Editing an antibody against a Bacillus 3-oxoacyl-ACP synthase

The target is a 3-oxoacyl-ACP synthase from the Bacillus cereus group, possibly just one domain of it. The binder is an antibody Fv, made of heavy chain (HC) and light chain (LC) variable domains.

Target sequence: MLEDQNKVNKPILTNASKERIQQSLQQSLQYNEEIFLSYYRNGYLHHLYITVTSIDPGNKSIHCLDAYGSHVQFKFEELIDIK

Starting design: VH: QVQLPESGPRLVKPSETLSLTCSVSGESVRGSKVNWTWIRQHPGKGLEWIGNINRYDEAIYSPSLKTRLTISIDTSKNQFYLRLNSATAADTAVYYCARVKFVILKPPIKTVVMDVWGQGTTVTVSS VL: DIVMTQSPLSLPVTPGEPASISCRSSQSLVFSPGNNDLDWYLQKPGQSPQLLIYLASKRFSGVPDRFSGSGSGTYFTLKISRVEAEDVGVYYCMQNLQFPYTFGQGTKVEIK

Computed backbone of the complex, before any changes:
């Protein structure tokens, strides 16, 4: 079996970091700004350029377009950092 | 206005590389809210998507061509390119480049369209 | 891959009469409630394709209002309320919901 794919533990976020993420998502939604998202999924940290299209509090998720213009979706719990 | 003339050889020999250039005028090939695409049309047939490239040099290709296909951007010349290795007669087509424009109406309605197309260039693959 | 199927493939028309073209997708093209990633293109003789309709029903800039699109999910229709001579060419539906982008086979609209 191949060696572990260098899986990492999920980063733990401070309340301040969560607030900065929320503000960045709102700004991307309001101004159509592309942002650089870091998200945790399946044991790995991933990075993607996105533009937020909607924030769905009921499903605790966001809907985005990636840099190709394809629709992608993230759960709030997956969001780690935004630059 | 934005214009996308295609250029390249009209005749390519089998097994050689098909190479095409799309020259972008009227905006930056690295512009925000756009991608670039290649579409082809075989003689007497419909349109076939070939691949896209975004402003970050990330390309995605049609699965049927993926092993032979490269799309790239040259920022200094404001151009993007198509290279299709190991050409065969089945690659004979008119090749179009086009702009993939992000369309933003109101949240949550955002999508893309191919709103500007080149004039097309005919490539024949023959001995 | 999402297969796009158009009907009819050939559509002879008389100027001034309506025309209707259907497009079916092998999967739903809905990306959010009420929104479908389905576009229509026209390729006039000897020309490159031009965008007519996006999001199933939105007319692109400069497209005459005799063109209208409708439908949702897996079935879509392009209508021309009164065909003009300049409307001849091949009409393609296309989905851009997911890669690979795929086109219908085309519908050739011609006079008479």
């Amino acid at each position: 079996m191949l060696e572990d794919q260098n899986k990492v533990n999920k980063p733990i976020l401070t309340n301040a970091s969560k607030e900065r993420i929320q503000q960045s998502l709102q700004q991307s939604l309001q101004y159509n700004e592309e942002i650089f998202l870091s998200y945790y999924r399946n044991g790995y940290l991933h990075h993607l350029y996105i533009t937020v299209t909607s924030i769905d509090p009921g499903n605790k998720s966001i809907h985005c377009l990636d840099a190709y213009g394809s629709h992608v979706q993230f759960k709030f719990e997956e969001l780690i950092d935004i630059k | 206005q934005v214009q996308l003339p295609e250029s390249g050889p009209r005749l390519v020999k089998p097994s050689e590389t098909l190479s095409l250039t799309c020259s972008v005028s009227g905006e930056s090939v690295r512009g925000s809210k756009v991608n670039w695409t290649w579409i082809r049309q075989h003689p007497g047939k419909g349109l076939e998507w070939i691949g896209n490239i975004n402003r970050y040099d990330e390309a995605i290709y049609s699965p049927s061509l993926k092993t032979r296909l490269t799309i790239s951007i040259d920022t200094s010349k404001n151009q993007f390119y198509l290279r299709l290795n190991s050409a065969t007669a089945a690659d004979t087509a008119v090749y179009y480049c086009a702009r993939v424009k992000f369309v933003i109406l109101k949240p949550p309605i955002k999508t893309v369209v191919m709103d500007v197309w080149g004039q097309g260039t005919t490539v024949t693959v023959s001995s | 891959d999402i297969v796009m199927t158009q009907s009819p493939l050939s559509l002879p028309v008389t100027p001034g009469e309506p025309a209707s073209i259907s497009c079916r997708s092998s999967q739903s093209l809905v990306f959010s409630p009420g929104n479908n990633d389905l576009d229509w293109y026209l390729q006039k003789p000897g020309q490159s394709p031009q965008l007519l309709i996006y999001l199933a029903s939105k007319r692109f800039s400069g497209v005459p209002d005799r063109f209208s699109g409708s439908g949702s999910g897996t079935y879509f229709t392009l209508k021309i309320s009164r065909v003009e001579a300049e409307d001849v060419g091949v009409y393609y539906c296309m989905q851009n919901l997911q890669f690979p982008y795929t086109f219908g086979q085309g519908t050739k609209v011609e006079i008479k």

The site centres on the target's Ala67–Tyr68 loop and the strand residues around it, including Tyr49, Thr53, Leu65, Gly69 and His71. It extends to Leu29 in a helix and to Asn32 and Glu34 in the following loop. Binder residues always carry HC or LC here, and unprefixed residues are the target's. Numbering is sequential along each chain, with no antibody scheme applied.

All the structures and binding outcomes below come from a prediction model, not from experiments. Each variant is built from the best design so far, initially the starting one, and compared with it.

1. HC p.Asn35Gln is predicted to diminish binding greatly. In CDR-H1, HC Asn35 hydrogen bonds to the backbone of Ala67 and Tyr68 and rests against the latter. With glutamine, the model cannot place the antibody reliably. The amide is retained but reaches one carbon farther, which may be too far for this space.

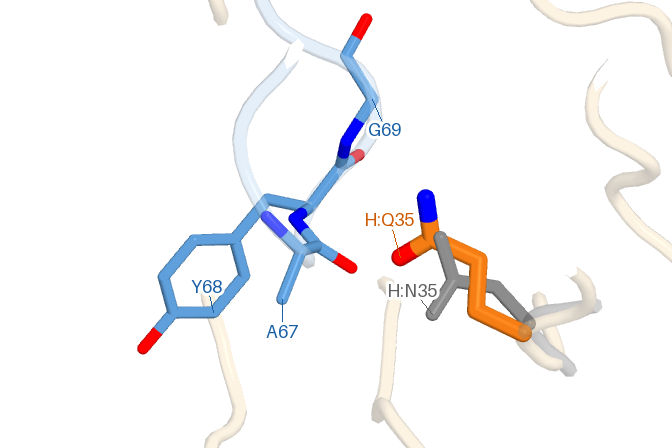
HC p.Asn35Gln beside target Ala67, Tyr68 and Gly69, with the old side chain gray, the new one orange and target residues blue. Only one of the repeated predictions is pictured each time, with dashes for its possible hydrogen bonds; the text goes by what most predictions agree on, which may be fewer bonds.

2. HC p.Ile104Ser is a better predicted binder and becomes the best design so far. The CDR-H3 isoleucine lies against Asn32, whereas serine only grazes it, and some packing around Tyr68 and Gly69 also disappears. Contacts alone do not explain the gain, though a small polar group may suit the neighbourhood of an amide better than a branched hydrocarbon does.

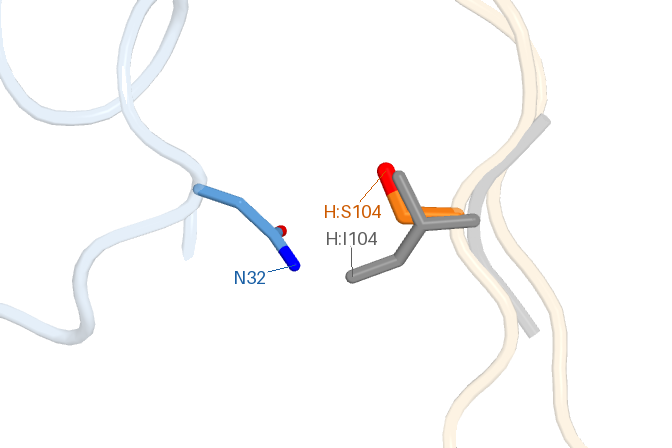
HC p.Ile104Ser near target Asn32.

3. HC p.Tyr56His is expected to enhance affinity and is carried forward. In CDR-H2, histidine preserves the tyrosine's hydrogen bond to Glu34 and its packing against Glu34 and Tyr49, giving up Ala67. Nearby, HC Glu58 trades packing for a backbone hydrogen bond with Tyr68, while HC Asn35 and HC Lys110 lose bonds to Ala67 and Val52, respectively. The smaller ring may serve the acidic Glu34 while letting its neighbours settle differently.

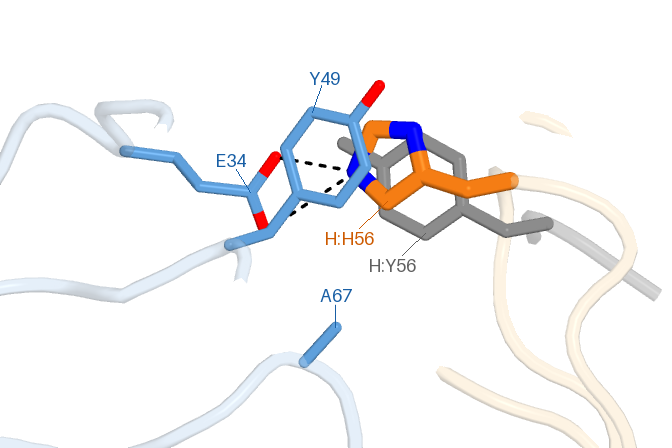
HC p.Tyr56His with target Glu34, Tyr49 and Ala67.

4. HC p.Glu58Gln is far inferior by the score. The backbone hydrogen bond between this CDR-H2 position and Tyr68 gives way to simple packing, and HC Asn35, HC Asn54 and HC Phe102 lose their packing against that tyrosine. The two side chains are nearly the same shape, so the negative charge may help organize the loop, although it forms no salt bridge with the target.

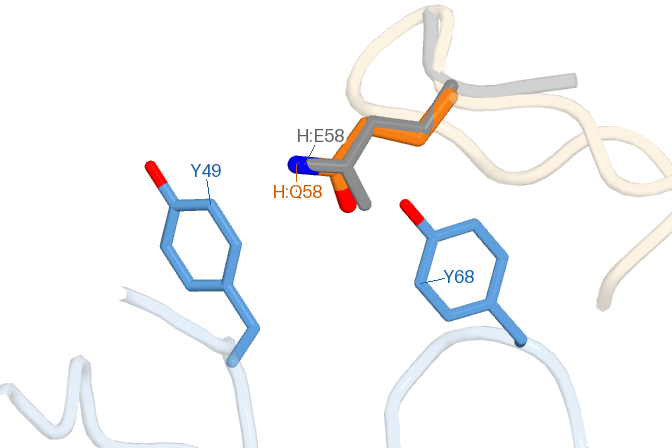
HC p.Glu58Gln with target Tyr49 and Tyr68.

5. HC p.Asn54Gly/p.Arg55Tyr/p.Pro108Gly with LC p.Asp37Leu is a much poorer predicted binder. Beforehand, HC Asn54 sits against Ala67 and Tyr68, HC Arg55 forms a salt bridge with Glu34, HC Pro108 skims Thr53 and Ser54, and LC Asp37 hydrogen bonds to His71. Afterwards, no dependable arrangement of the complex emerges. Removing charged partners on both flanks is a plausible cause, but the edits cannot be separated.

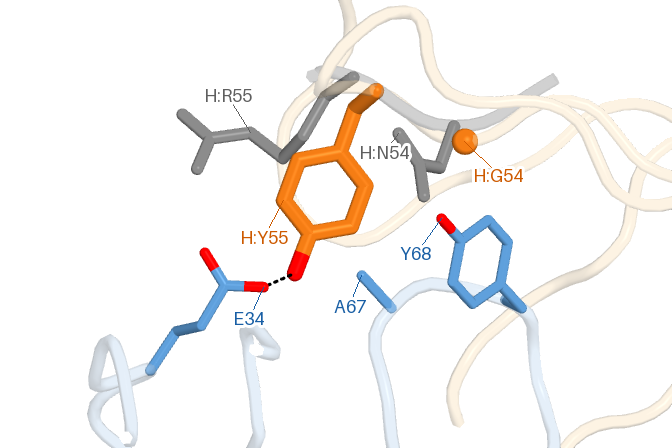
HC p.Arg55Tyr/p.Asn54Gly with target Glu34, Ala67 and Tyr68.

6. HC p.Ser104Ile is expected to reduce affinity, so the serine stays. Serine has no consistent target contact at this stage. Restoring isoleucine brings back packing against Asn32, along with the bond from HC Lys110 to the Val52 backbone. This repeats the lesson of variant 2, now with HC His56 present: more contact need not mean a better prediction.

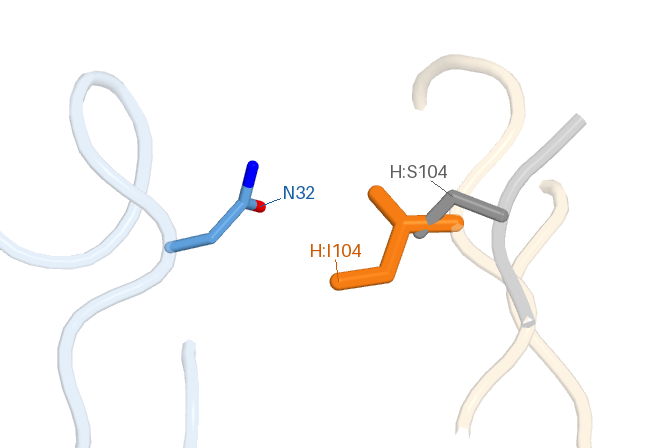
HC p.Ser104Ile near target Asn32.

7. HC p.Asn35Ala/p.Ala59Ser/p.Pro108Gly with LC p.Phe31Tyr is predicted to boost binding, and all four edits join the best design so far. HC Ala35 gives up the asparagine's hold on Tyr68 and only brushes Ala67. However, HC Asn52 and HC Asn54 now hydrogen bond to the backbone of Tyr68 and Ala67, respectively, and HC Glu58 reaches Tyr49 while losing its backbone bond to Tyr68. HC Ser59 and HC Gly108 remain marginal contacts, and LC Tyr31 lies against His71 as phenylalanine did. CDR-H2 seems to take over recognition of the target loop's backbone, but no single edit can claim the credit.

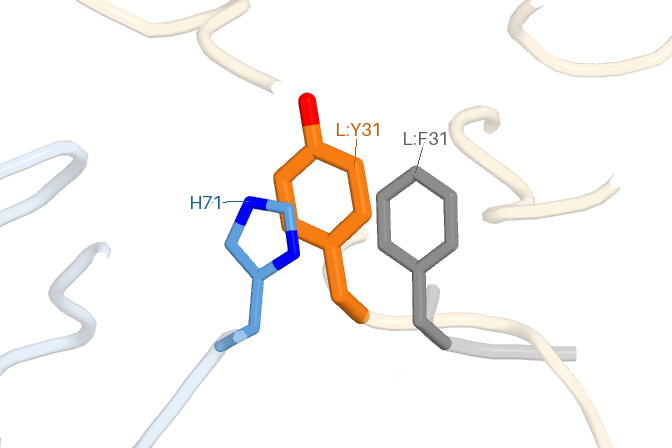
LC p.Phe31Tyr beside target His71.

8. With HC p.Asn54Asp, predicted binding falls steeply. The asparagine both touches Ala67 and hydrogen bonds to its backbone, while the aspartate variant has no trustworthy placement. An amide can donate a hydrogen bond to a backbone carbonyl and a carboxylate cannot, which probably matters here, as may the added charge.

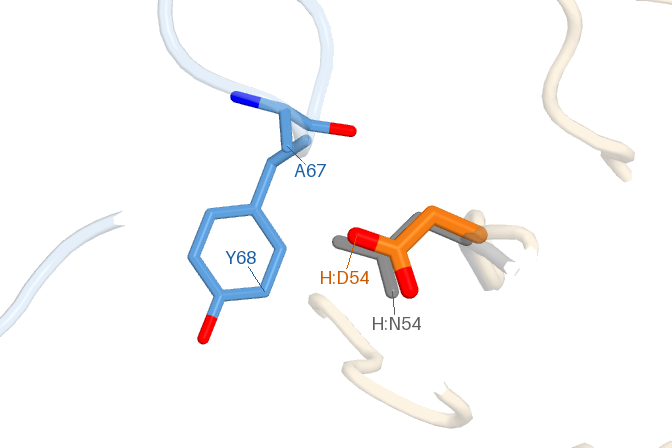
HC p.Asn54Asp, overlaid on the earlier design's pose, with target Ala67 and Tyr68.

9. HC p.Asn52Asp is also expected to reduce affinity sharply. Aspartate rests against Tyr68 without the asparagine's hydrogen bond to its backbone. HC Asn54 loses its bond to Ala67, and HC Glu58 its packing against Tyr49 and Tyr68. New bonds to Tyr68 from the backbone of HC Glu58 and HC Ser59 evidently do not compensate. This part of CDR-H2 appears to need neutral donors.

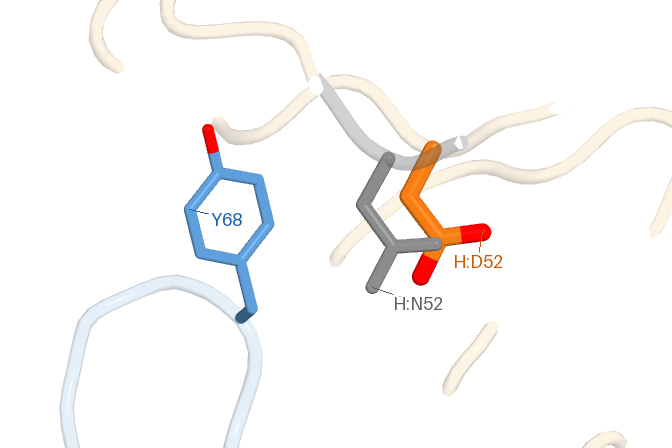
HC p.Asn52Asp beside target Tyr68.

10. HC p.Asn54Tyr/p.Ile60Leu/p.Pro107Met/p.Thr111Ser scores as far inferior. The edits replace the amide bonded to Ala67, the isoleucine against Tyr68, the proline against Leu29 and a threonine at the fringe of Leu65 and His71. The resulting complex is too uncertain to read new contacts from. A bulky ring in place of HC Asn54 is a reasonable suspect given variant 8, though it is not tested alone.

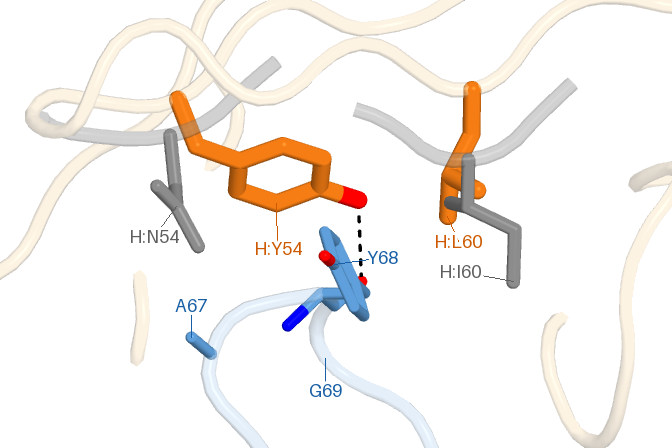
HC p.Asn54Tyr/p.Ile60Leu with target Ala67, Tyr68 and Gly69.

11. HC p.His56Tyr/p.Ser59Ala/p.Gly108Pro/p.Lys110Gly is predicted to diminish binding severely. The first three edits restore starting residues with small local changes, such as HC Tyr56 regaining Ala67. The fourth removes a CDR-H3 lysine that hydrogen bonds to Asn32 and to the backbone of Ser28, Leu29 and Val52, while lying along Thr51 and Thr53. Glycine keeps only the backbone bond to His71. Losing that long, amine-tipped anchor is the likeliest explanation, although the reversions may contribute.

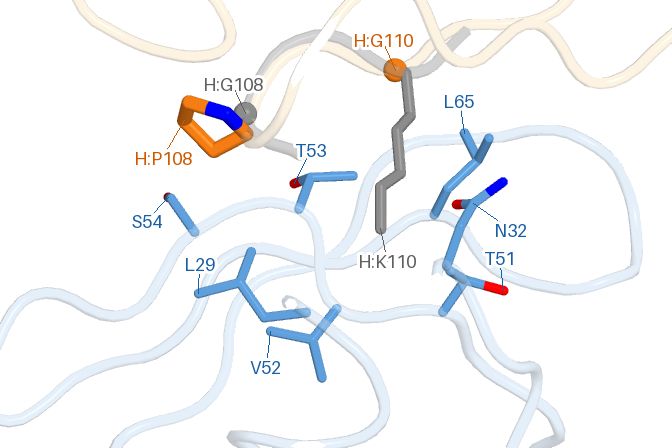
HC p.Lys110Gly/p.Gly108Pro with target residues including Leu29, Asn32, Thr51, Val52 and Thr53.

12. HC p.Asn52Leu/p.Val112Gln with LC p.Asp37Asn/p.Asn96Thr gives a far poorer predicted binder. HC Leu52 touches Tyr68 but its side chain cannot hydrogen bond, and HC Asn54 lets go of the Ala67 backbone. HC Gln112 keeps Gly69 but loses the valine's contact with Leu65. LC Asn37 drops the aspartate's bond to His71, and LC Thr96 loses a faint contact with Gly69 and Ser70. Polar and hydrophobic pairings erode together, so the cost may be shared.

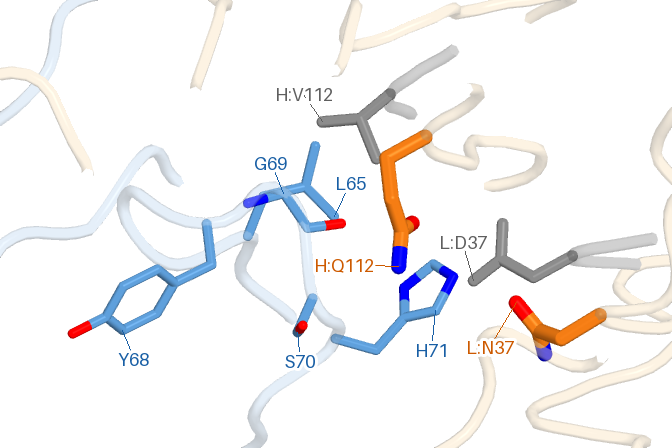
HC p.Val112Gln and LC p.Asp37Asn with target Leu65, Tyr68, Gly69, Ser70 and His71.

13. For HC p.Ile60Val/p.Ser104Arg with LC p.Tyr31Phe/p.Phe99Trp, expected affinity is greatly reduced. HC Val60, LC Phe31 and LC Trp99 keep their predecessors' partners along the stretch from Tyr68 to His71. HC Arg104 even adds packing against Asn32 and a bond to the Gln30 backbone. Elsewhere, the bond from HC Asn54 to Ala67 and the contact of HC Val112 with Leu65 vanish. The larger residues may shift the fit, but the contacts do not clearly account for so big a drop.

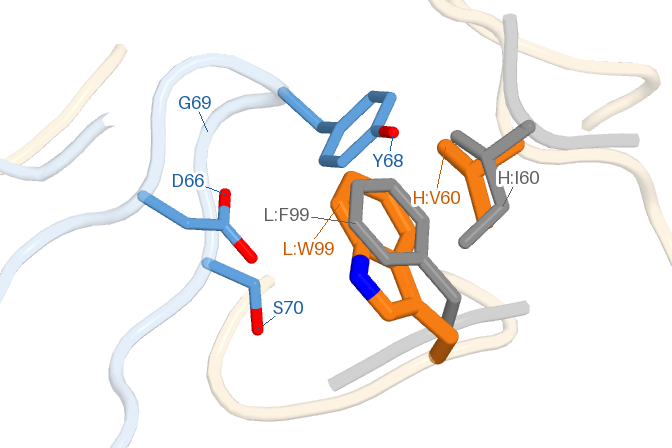
LC p.Phe99Trp and HC p.Ile60Val with target Asp66, Tyr68, Gly69 and Ser70.

14. LC p.Phe99Leu leaves predicted binding essentially unchanged and is not adopted. In CDR-L3, leucine still covers Tyr68 and Ser70 but no longer Gly69, while LC Leu97 gains a backbone bond to Ser70 and packing against His71. An aromatic ring seems dispensable here if another hydrophobic group takes its place.

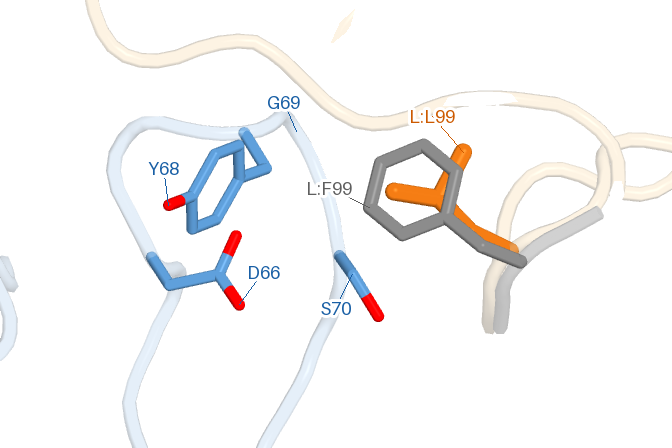
LC p.Phe99Leu with target Asp66, Tyr68, Gly69 and Ser70.

15. HC p.Gly108Val is inferior by the score. Glycine in this CDR-H3 position just skims Thr53, and valine adds only glancing contact with Leu29 and Ser54. Meanwhile, HC Lys110 loses its bond to Ser28 and its packing against Asn32, and HC Asn54 its bond to Ala67. A branched residue may restrict the loop shape that positions the lysine.

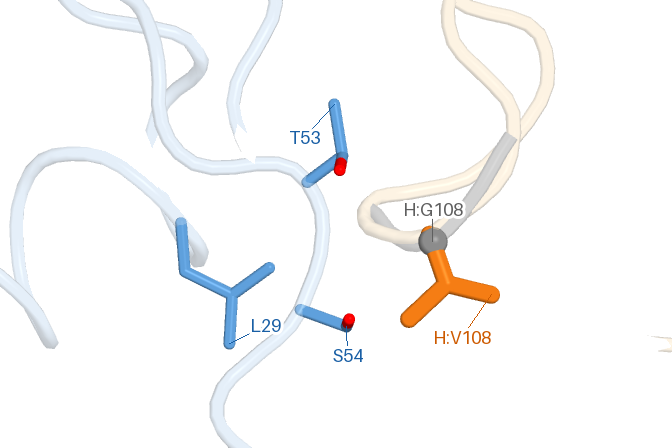
HC p.Gly108Val with target Leu29, Thr53 and Ser54.

16. HC p.Ser59Thr/p.Gly108Met with LC p.Asp37Asn/p.Leu97Phe is predicted to diminish binding greatly. HC Thr59 and HC Met108 stay peripheral, and this time LC Asn37 retains the hydrogen bond to His71. LC Phe97 replaces the leucine's backbone-to-backbone bond with His71 by a backbone bond to Ser70. HC Lys110 loses its hydrogen bonds to Ser28, Asn32 and His71. A disturbed lysine anchor could explain the result, whichever edits cause it.

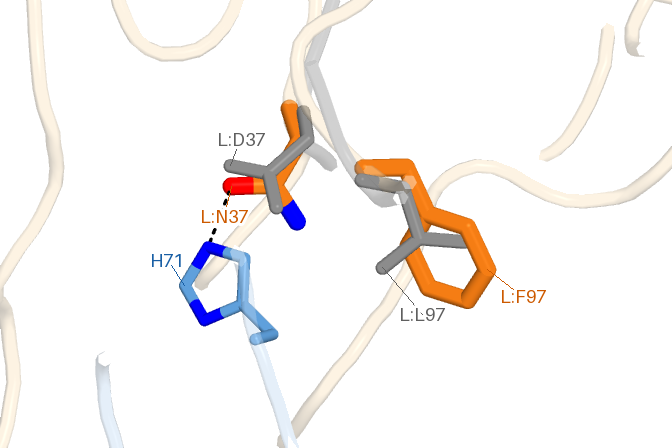
LC p.Leu97Phe/p.Asp37Asn beside target His71.

17. HC p.Gly108Ile makes a poorer predicted binder. Isoleucine reaches Ser54 as well as Thr53, but only lightly. As with valine, the bonds from HC Lys110 to Ser28 and from HC Asn54 to Ala67 disappear. The agreement suggests that glycine's flexibility or small size is worth more than a little extra surface.

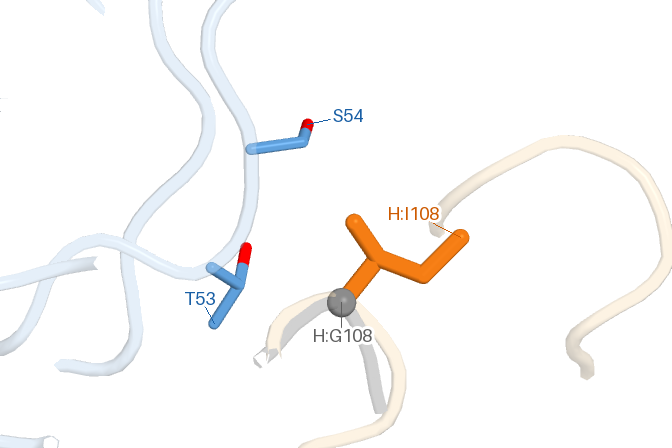
HC p.Gly108Ile with target Thr53 and Ser54.

The overall best is variant 7, which carries HC p.Asn35Ala/p.Tyr56His/p.Ala59Ser/p.Ile104Ser/p.Pro108Gly and LC p.Phe31Tyr. It is a far better predicted binder than the starting design, and its interface is modelled with confidence.

Final design: VH: QVQLPESGPRLVKPSETLSLTCSVSGESVRGSKVAWTWIRQHPGKGLEWIGNINRHDESIYSPSLKTRLTISIDTSKNQFYLRLNSATAADTAVYYCARVKFVSLKPGIKTVVMDVWGQGTTVTVSS VL: DIVMTQSPLSLPVTPGEPASISCRSSQSLVYSPGNNDLDWYLQKPGQSPQLLIYLASKRFSGVPDRFSGSGSGTYFTLKISRVEAEDVGVYYCMQNLQFPYTFGQGTKVEIK

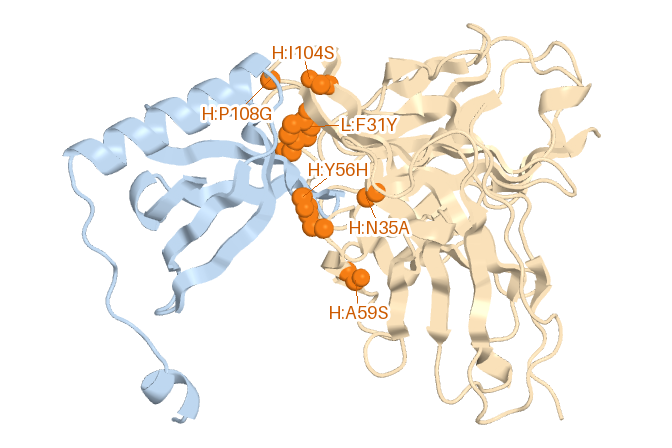
The whole final complex, with the target pale blue, the binder pale orange and side chains that differ from the start as orange spheres.

The predictions favor a binder that meets the backbone of Ala67 and Tyr68 with compact, neutral amides, here HC Asn54 and HC Asn52, with an acidic HC Glu58 against Tyr49 and Tyr68. At Glu34, they prefer HC His56 to tyrosine, beside the salt bridge from HC Arg55. The long, positive HC Lys110 appears to anchor CDR-H3 among Ser28, Leu29, Asn32 and Val52, with small residues nearby at HC 104 and HC 108.

Hydrophobic side chains complete the modelled interface: HC Phe102 and HC Val112 over Leu65 and Gly69, HC Pro107 against Leu29, and HC Ile60 and either phenylalanine or leucine at LC 99 against Tyr68. His71 is held by LC Tyr31, LC Asp37 and the backbone of LC Leu97, though none of these is tested alone.

The predictions disfavor aspartate at HC 52 or HC 54, glutamine at HC 35 or HC 58, isoleucine at HC 104, and branched hydrophobic residues at HC 108. On this surface, they tend to reward well-placed hydrogen bonds over added bulk.